Engineer: The target is a leucine-rich repeat domain-containing protein from Bacteroides faecis.

Target sequence: MIRYDRDNYEGVFGFAENEKETRDLIEQNWDIDGFIVYVNLEWSIPTNKLAKYIKSDIFPIIHNLEIEGILCFEDFDIIRKMENLVFINLRNTIIFDAKSKQFGSIPEAAFKSMNIVSVVLPESIRIIGRAAFECCKKLQSISFPKTVDSM

Starting minibinder: LEEIYEELLRALSRMPTPPEKERGRPYRRGDPEAEAFLASRRAQIAPAFARVLAVLDRLIEARRQQ

Backbone model:
């Protein structure tokens, strides 16, 4: 059960039971810094797409997103549709390019033209794709993993 | 290279998987119960994820040498 009261949003907050409840919870919480969508993707190859776990009708209302699991390059097309996304945490992800069968790259144009303010990159990244942060006019923070040095 | 890739697949297969109802869900920052769950989840995956990253580093390096 999910209840919203701006000053008394209590104990039933935290997790929705399904997609509809997820949408209702996000729409009822206006504090974008205080509410985060957490997604557990698969740890297998081939992997399921991000859209399996978060349906497209709530993409516009997601402001804070944390993902664990394997992301494919195609998932970044979905992420770019989250037009109001402010914060994304990818620390515990691995990014896979299904075309080249390789790992370790942030795809070309990954966050291009997004209104994103803060990005936490995956621990696994060695290469940042061309134009990954192009036209991110509100970007203030990028947290790199300790092992990345080729920027 | 094929051996390192198979090692990666085995390491990935050992990653903890949360219950289905825990996937794709919002939580409020500062909710003690949700924060405790997520902290526990991150701690649960950390050792297995470290093994995955070690194998992945070897795979990436081996492919660079081709």
């Amino acid at each position: 059960m999910i209840r919203y009261d701006r000053d008394n949003y209590e104990g039933v907050f935290g997790f929705a039971e399904n997609e509809k409840e997820t949408r209702d919870l996000i729409e009822q919480n206006w504090d974008i810094d205080g509410f985060i969508v957490y997604v557990n993707l698969e740890w297998s190859i081939p992997t399921n797409k991000l859209a399996k776990y978060i349906k497209s009708d709530i993409f516009p209302i997601i402001h804070n997103l944390e993902i664990e699991g394997i992301l494919c390059f195609e998932d970044f097309d979905i992420i770019r549709k989250m037009e109001n996304l402010v914060f994304i945490n990818l620390r515990n992800t691995i990014i896979f390019d299904a075309k080249s069968k390789q790992f370790g790259s942030i795809p070309e144009a990954a966050f291009k033209s997004m209104n994103i303010v803060s990005v936490v990159l995956p621990e696994s990244i060695r290469i940042i794709g061309r134009a990954a942060f192009e036209c991110c006019k509100k970007l203030q923070s990028i947290s790199f993993p300790k092992t990345v040095d080729s920027m | 290279l094929e051996e390192i890739y198979e090692e990666l697949l085995r390491a990935l297969s050992r990653m903890p998987t949360p219950p289905e109802k825990e996937r794709g869900r919002p939580y409020r920052r500062g909710d003690p119960e949700a924060e405790a769950f997520l902290a526990s989840r991150r701690a649960q995956i950390a050792p297995a994820f470290a093994r995955v990253l070690a194998v992945l580093d070897r795979l990436i390096e081996a492919r660079r040498q081709q």

Analyst: All structures and outcomes here are a model's predictions, plausible but not confirmed by measurement.

Engineer: What does P18->V do in the binder's loop?

Analyst: Predicted binding is improved, making this the running best. Valine touches target N40 just as proline did. Removing proline's ring may let the loop settle more comfortably, though the contacts show no clear cause.

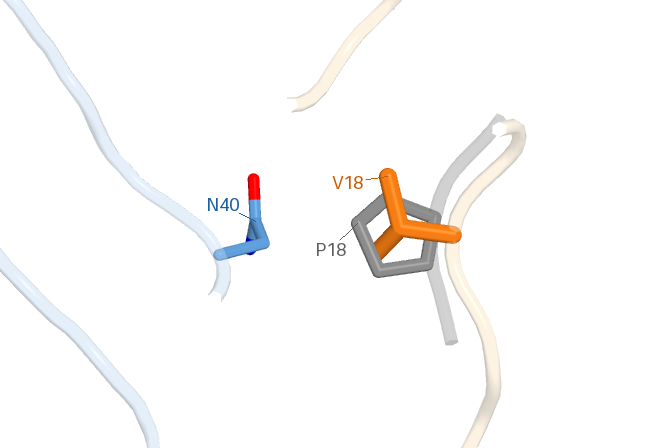
P18->V beside target N40, with the old side chain gray, the new one orange and target residues blue. These views use one predicted model apiece and draw its polar contacts as dashes; the text follows the consensus of the predictions, so the two can differ.

Engineer: And L56->M, in the second helix?

Analyst: It ranks lower. Methionine keeps leucine's contacts with target I94 and F103 and reaches S124, but binder I60 loses target R126. This hydrophobic patch may prefer the more compact leucine.

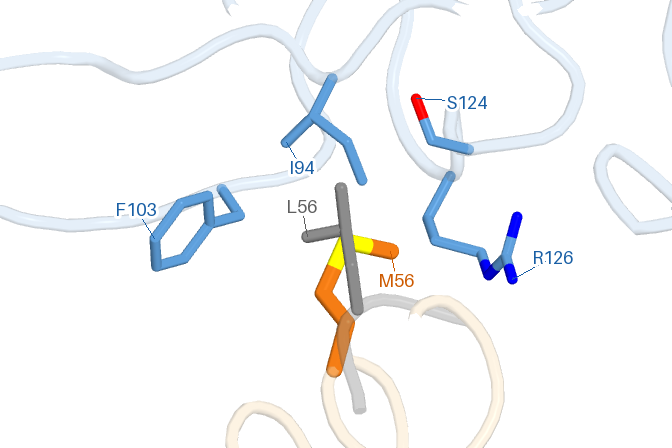
L56->M with target I94, F103, S124 and R126.

Engineer: How does E20->M fare in the loop?

Analyst: Predicted binding is reduced. Glutamate only grazes target K52 and Y53, and methionine finds no lasting partner. Losing a negative charge near that lysine may be the cost.

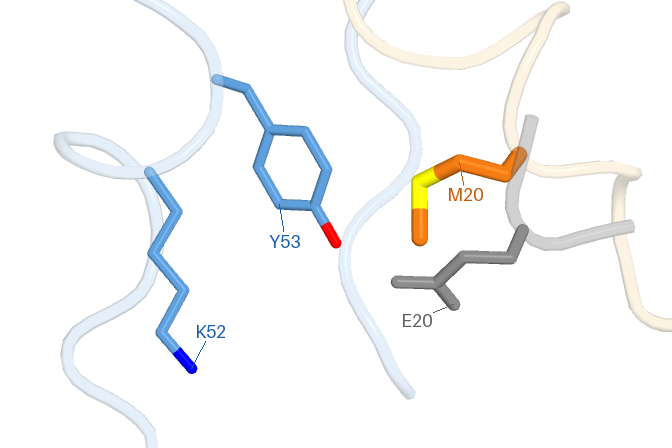
E20->M near target K52 and Y53.

Engineer: What about F49->R, in the second helix?

Analyst: This mutant ranks lower. Phenylalanine lies against target W43, N92 and I94. Arginine gains hydrogen bonds and a salt bridge to target E123, but abandons W43 and I94 and brings its positive charge near target R91. The polar gains apparently cannot replace the hydrophobic contact.

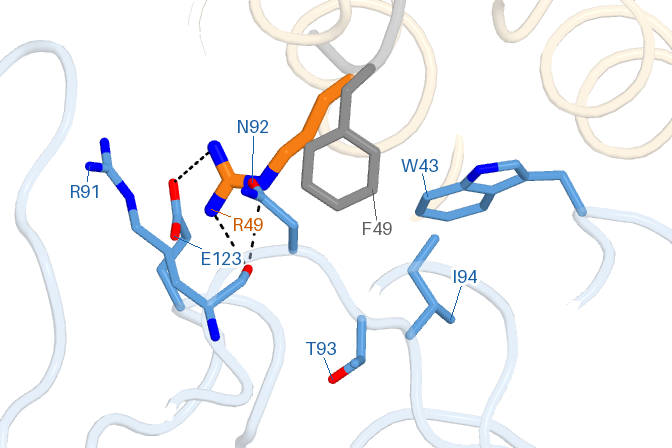
F49->R among target W43, R91, N92, I94 and E123.

Engineer: And L38->K, earlier in that helix?

Analyst: Predicted binding is essentially unchanged, so leucine stays. Lysine still touches target Y38 and turns the contact with target E66 into a salt bridge. Binder L53 meanwhile loses target E123 and S124, which may offset that gain.

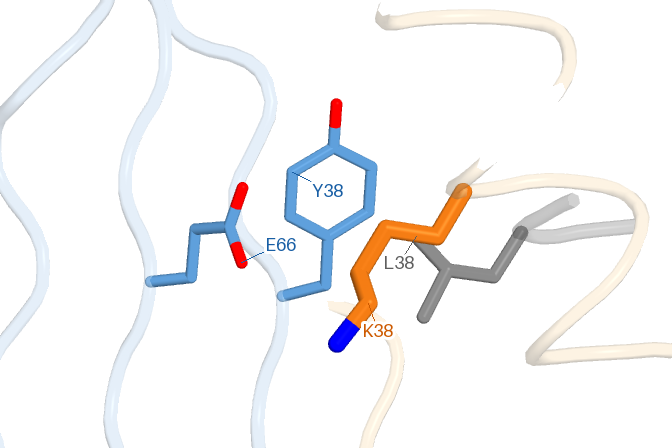
L38->K with target Y38 and E66.

Engineer: What happens with Y5->N, in the first helix?

Analyst: It ranks higher and becomes the running best. Tyrosine only brushes target I45, and asparagine has no steady partner, so the benefit looks indirect. The pose shifts: binder V18 leaves target N40 for F15 and E17, and binder Y27 now pairs with the backbone of target F13.

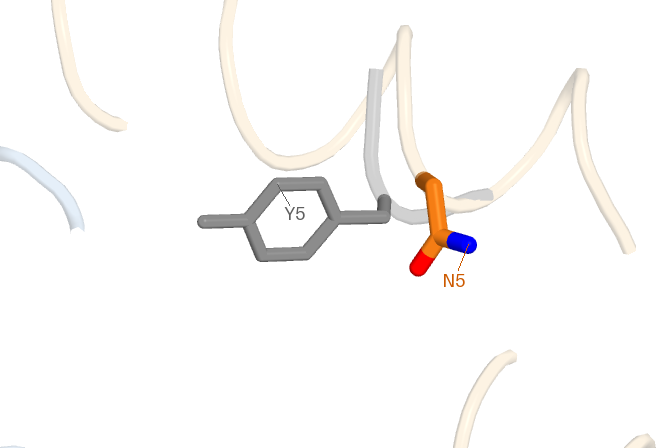
Y5->N, with the old binder laid onto the new pose and no target residue near enough to draw.

Engineer: Suppose N5->Y is combined with Y27->M in the loop, and I45->M and R63->Q in the second helix?

Analyst: Predicted binding is improved, and all four carry forward in the running best. Binder M27 keeps the backbone pairing and packing with target F13, even with tyrosine back at position 5. Binder M45 rests against target N92, which isoleucine hardly reached, and binder Q63 preserves the hydrogen bond to target K101's backbone. No single substitution can take the credit.

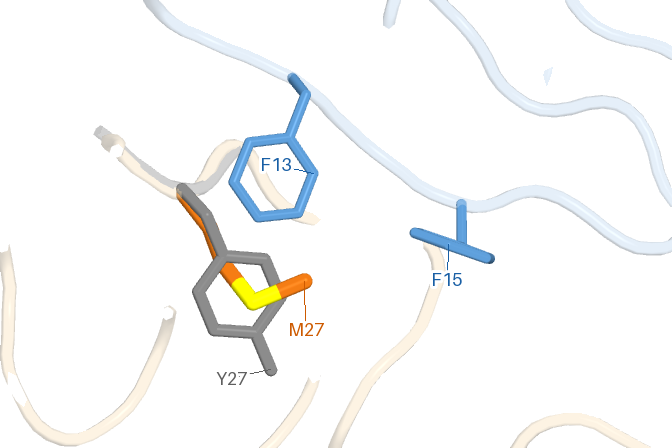
Y27->M beside target F13 and F15.

Engineer: How about L12->I in the first helix, with P26->I, M27->Y and F49->Y?

Analyst: The mutant ranks lower and adopts a different pose. Binder I12 adds target I94 and F103 to its contacts with W43 and I70, but binder Y49 leaves target W43 while gaining hydrogen bonds. In the loop, binder I26 meets target F35, and binder Y27 pairs with target I36 instead of F13. The rearranged loop may contribute, but the effects cannot be separated.

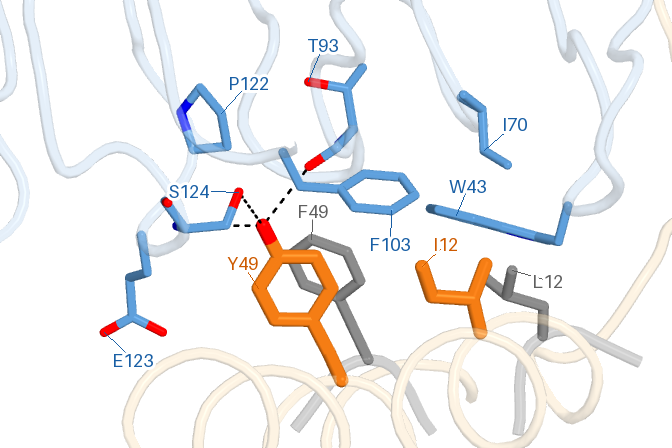
F49->Y and L12->I with target W43, I70, T93, F103 and S124.

Engineer: What does M15->F do, at the start of the loop?

Analyst: It reduces predicted binding. Both side chains touch target W43, but binder M45 now loses target N92 and binder F49 loses target I94. The rigid ring may disturb neighbouring packing that flexible methionine accommodates.

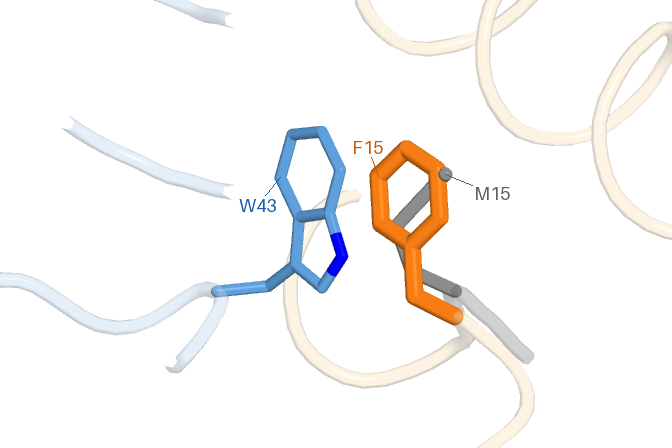
M15->F against target W43.

Engineer: And V18->S, G24->F, M27->Y and L38->A together?

Analyst: That ranks far lower. Binder S18 and A38 lose the contacts their larger predecessors made with target F15. Binder F24 reaches a hydrophobic patch around target V37 and I54, but glycine's backbone pairing with F15 is gone, and binder Y27 moves from target F13 to I36. The shifted pose suggests the loop has lost its anchors.

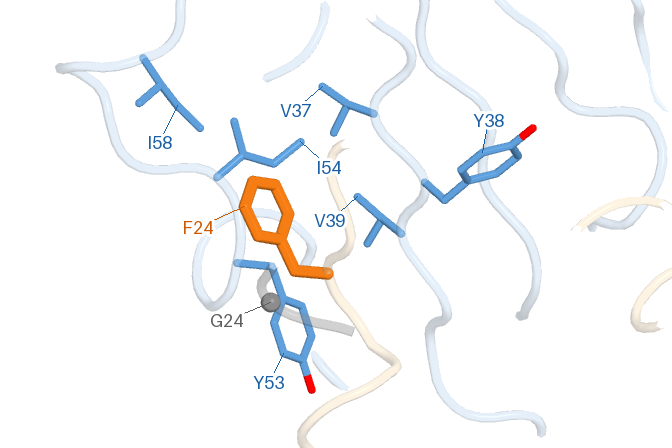
G24->F near target V37, V39, Y53 and I54, with the old binder laid onto the new pose.

Engineer: What about P26->I alone?

Analyst: Predicted binding is reduced. Proline sits lightly near target V12, F13, L25 and N29, whereas isoleucine presses against F13, F35 and V37. The pose shifts, separating binder V18 from target F15 and E17, and binder L12 from target I70. The added bulk seems to gain local contact at the expense of the wider fit.

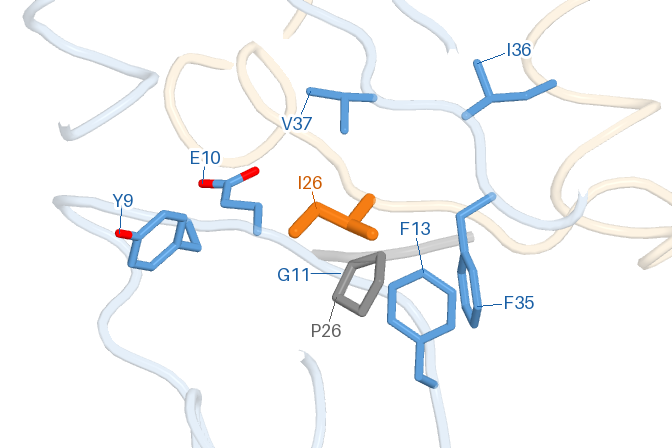
P26->I near target F13, F35 and V37, with the old binder laid onto the new pose.

Engineer: How do E22->L and R23->M in the loop fare with F49->Y and L53->I in the second helix?

Analyst: They rank lower together. Binder position 22 remains marginal, while binder M23 cannot keep arginine's salt bridge to target E21. Binder Y49 gains hydrogen bonds to the target backbone but loses target I94, and binder I53 keeps target S124 but loses E123. Any of these losses could matter.

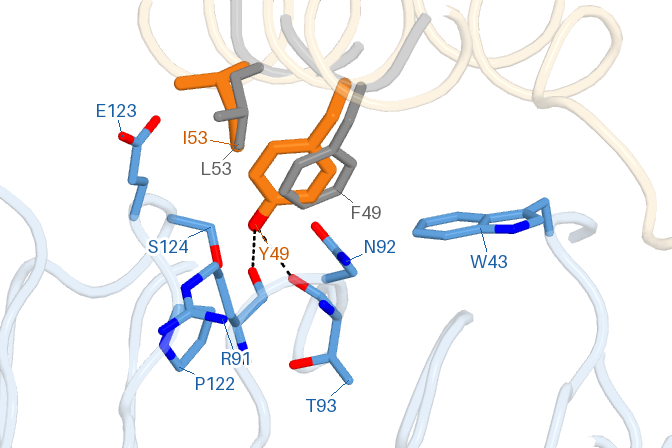
F49->Y and L53->I with target W43, R91, T93, E123 and S124.

Engineer: And R64->H, near the binder's C-terminus?

Analyst: It ranks about level, so arginine stays. The salt bridge to target D149 disappears with nothing replacing it, suggesting this peripheral pair contributes little.

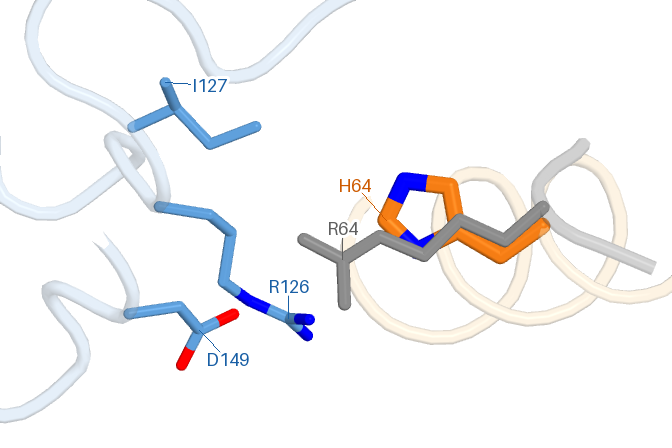
R64->H near target R126, I127 and D149.

Engineer: What comes of R23->H, G24->H, M45->R and L53->H?

Analyst: Predicted binding is greatly reduced. In a shifted pose, binder H23 trades the salt bridge with target E21 for hydrogen bonds to N40, and binder H24 loses the pairing with target F15. Binder H53 loses its hold on target E123 and S124. A new salt bridge from binder R45 to target E68 does not rescue the combination.

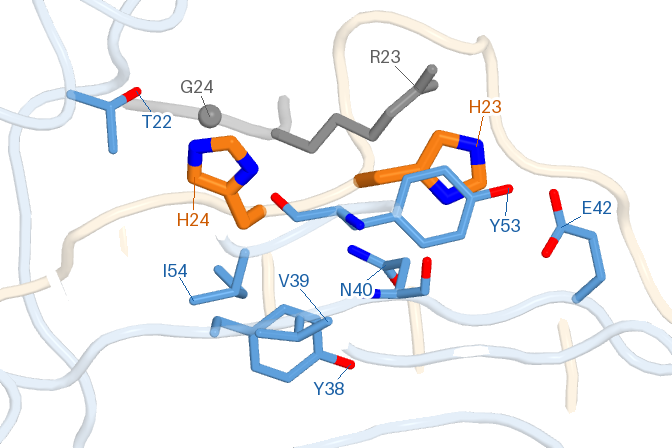
R23->H and G24->H near target T22, N40 and Y53, with the old binder laid onto the new pose.

Engineer: What about M27->P?

Analyst: It ranks much lower. Methionine both touches target F13 and pairs with its backbone, while proline merely skims target G11. Proline has no backbone NH to donate, which probably breaks the pairing along this target strand.

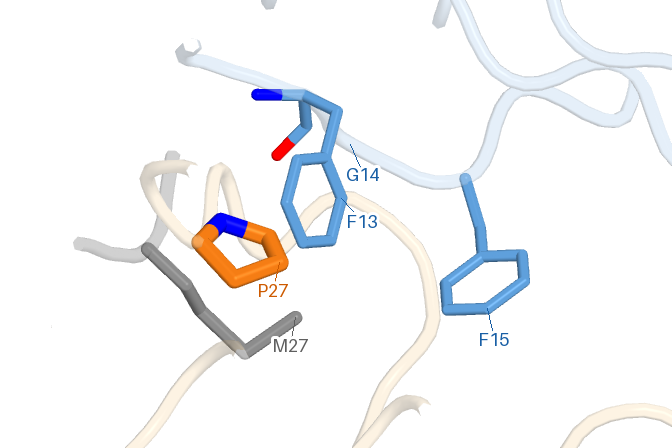
M27->P beside target F13, G14 and F15.

Engineer: And V18->G and R28->L in the loop, with A34->I and F37->L in the second helix?

Analyst: Predicted binding is sharply reduced, and no reliable pose emerges. In the running best, binder V18 and F37 touch target F15, binder A34 touches target F13, and binder R28 makes only slight contact. Shrinking the first pair while enlarging alanine may spoil the fit around those rings, but the new contacts are unknown.

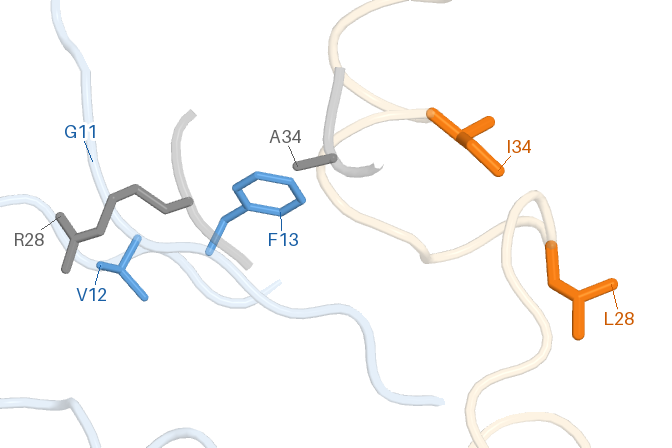
R28->L and A34->I near target G11, V12 and F13, with the mutant laid onto the earlier pose.

Engineer: How does P26->V do?

Analyst: Predicted binding is about the same, and proline stays. Valine keeps the same light contact with target V12, F13, L25 and N29. Given the isoleucine result, size seems to matter more here than proline's ring.

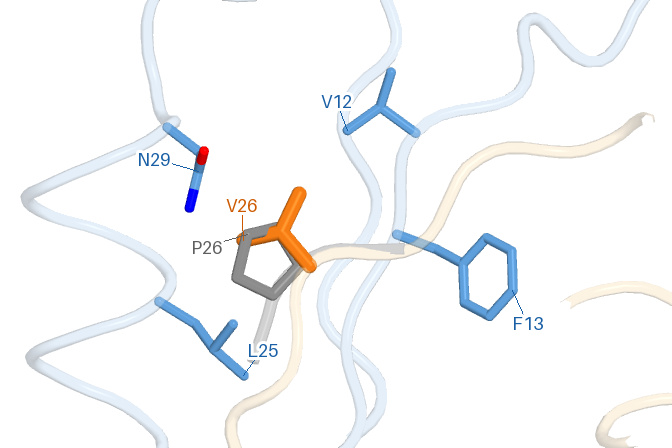
P26->V near target V12, F13, L25 and N29.

Engineer: Which design is best overall?

Analyst: The one carrying P18->V, Y27->M, I45->M and R63->Q, with Y5 restored. It ranks far higher than the start, and its predicted interface is confident.

Its sequence is: LEEIYEELLRALSRMPTVPEKERGRPMRRGDPEAEAFLASRRAQMAPAFARVLAVLDRLIEAQRQQ

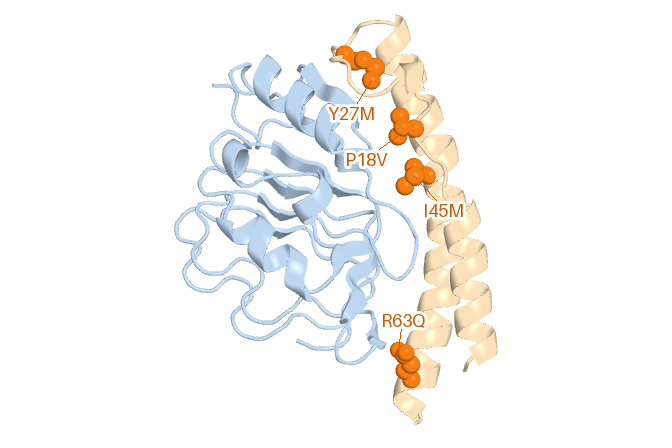
The final complex, with the target pale blue, the binder pale orange and side chains that differ from the start as orange spheres.

Engineer: What does this target want from a binder?

Analyst: The predictions favor two anchors. One is the target strand around G11, F13 and F15, paired with the backbones of binder R29, M27 and G24. Binder V18, A34, F37 and L38 cover its aromatic rings, and binder R23 forms a salt bridge with target E21. The other is the hydrophobic surface of target W43, I70, I94 and F103, served by binder L8, L12, M15, F49 and L56. Nearby, binder M45 and L53 add nonpolar contact, and binder R41 and D57 meet the opposite charges of target E68 and R126.

In the binder, the predictions favor keeping flexible methionine at 15, a small side chain at 26, phenylalanine at 49 and leucine at 56. Glycine at 24 is a cautious choice, since its replacements come only in combinations. They disfavor proline at 27, arginine at 49, and extra contacts that pull the loop off its strand.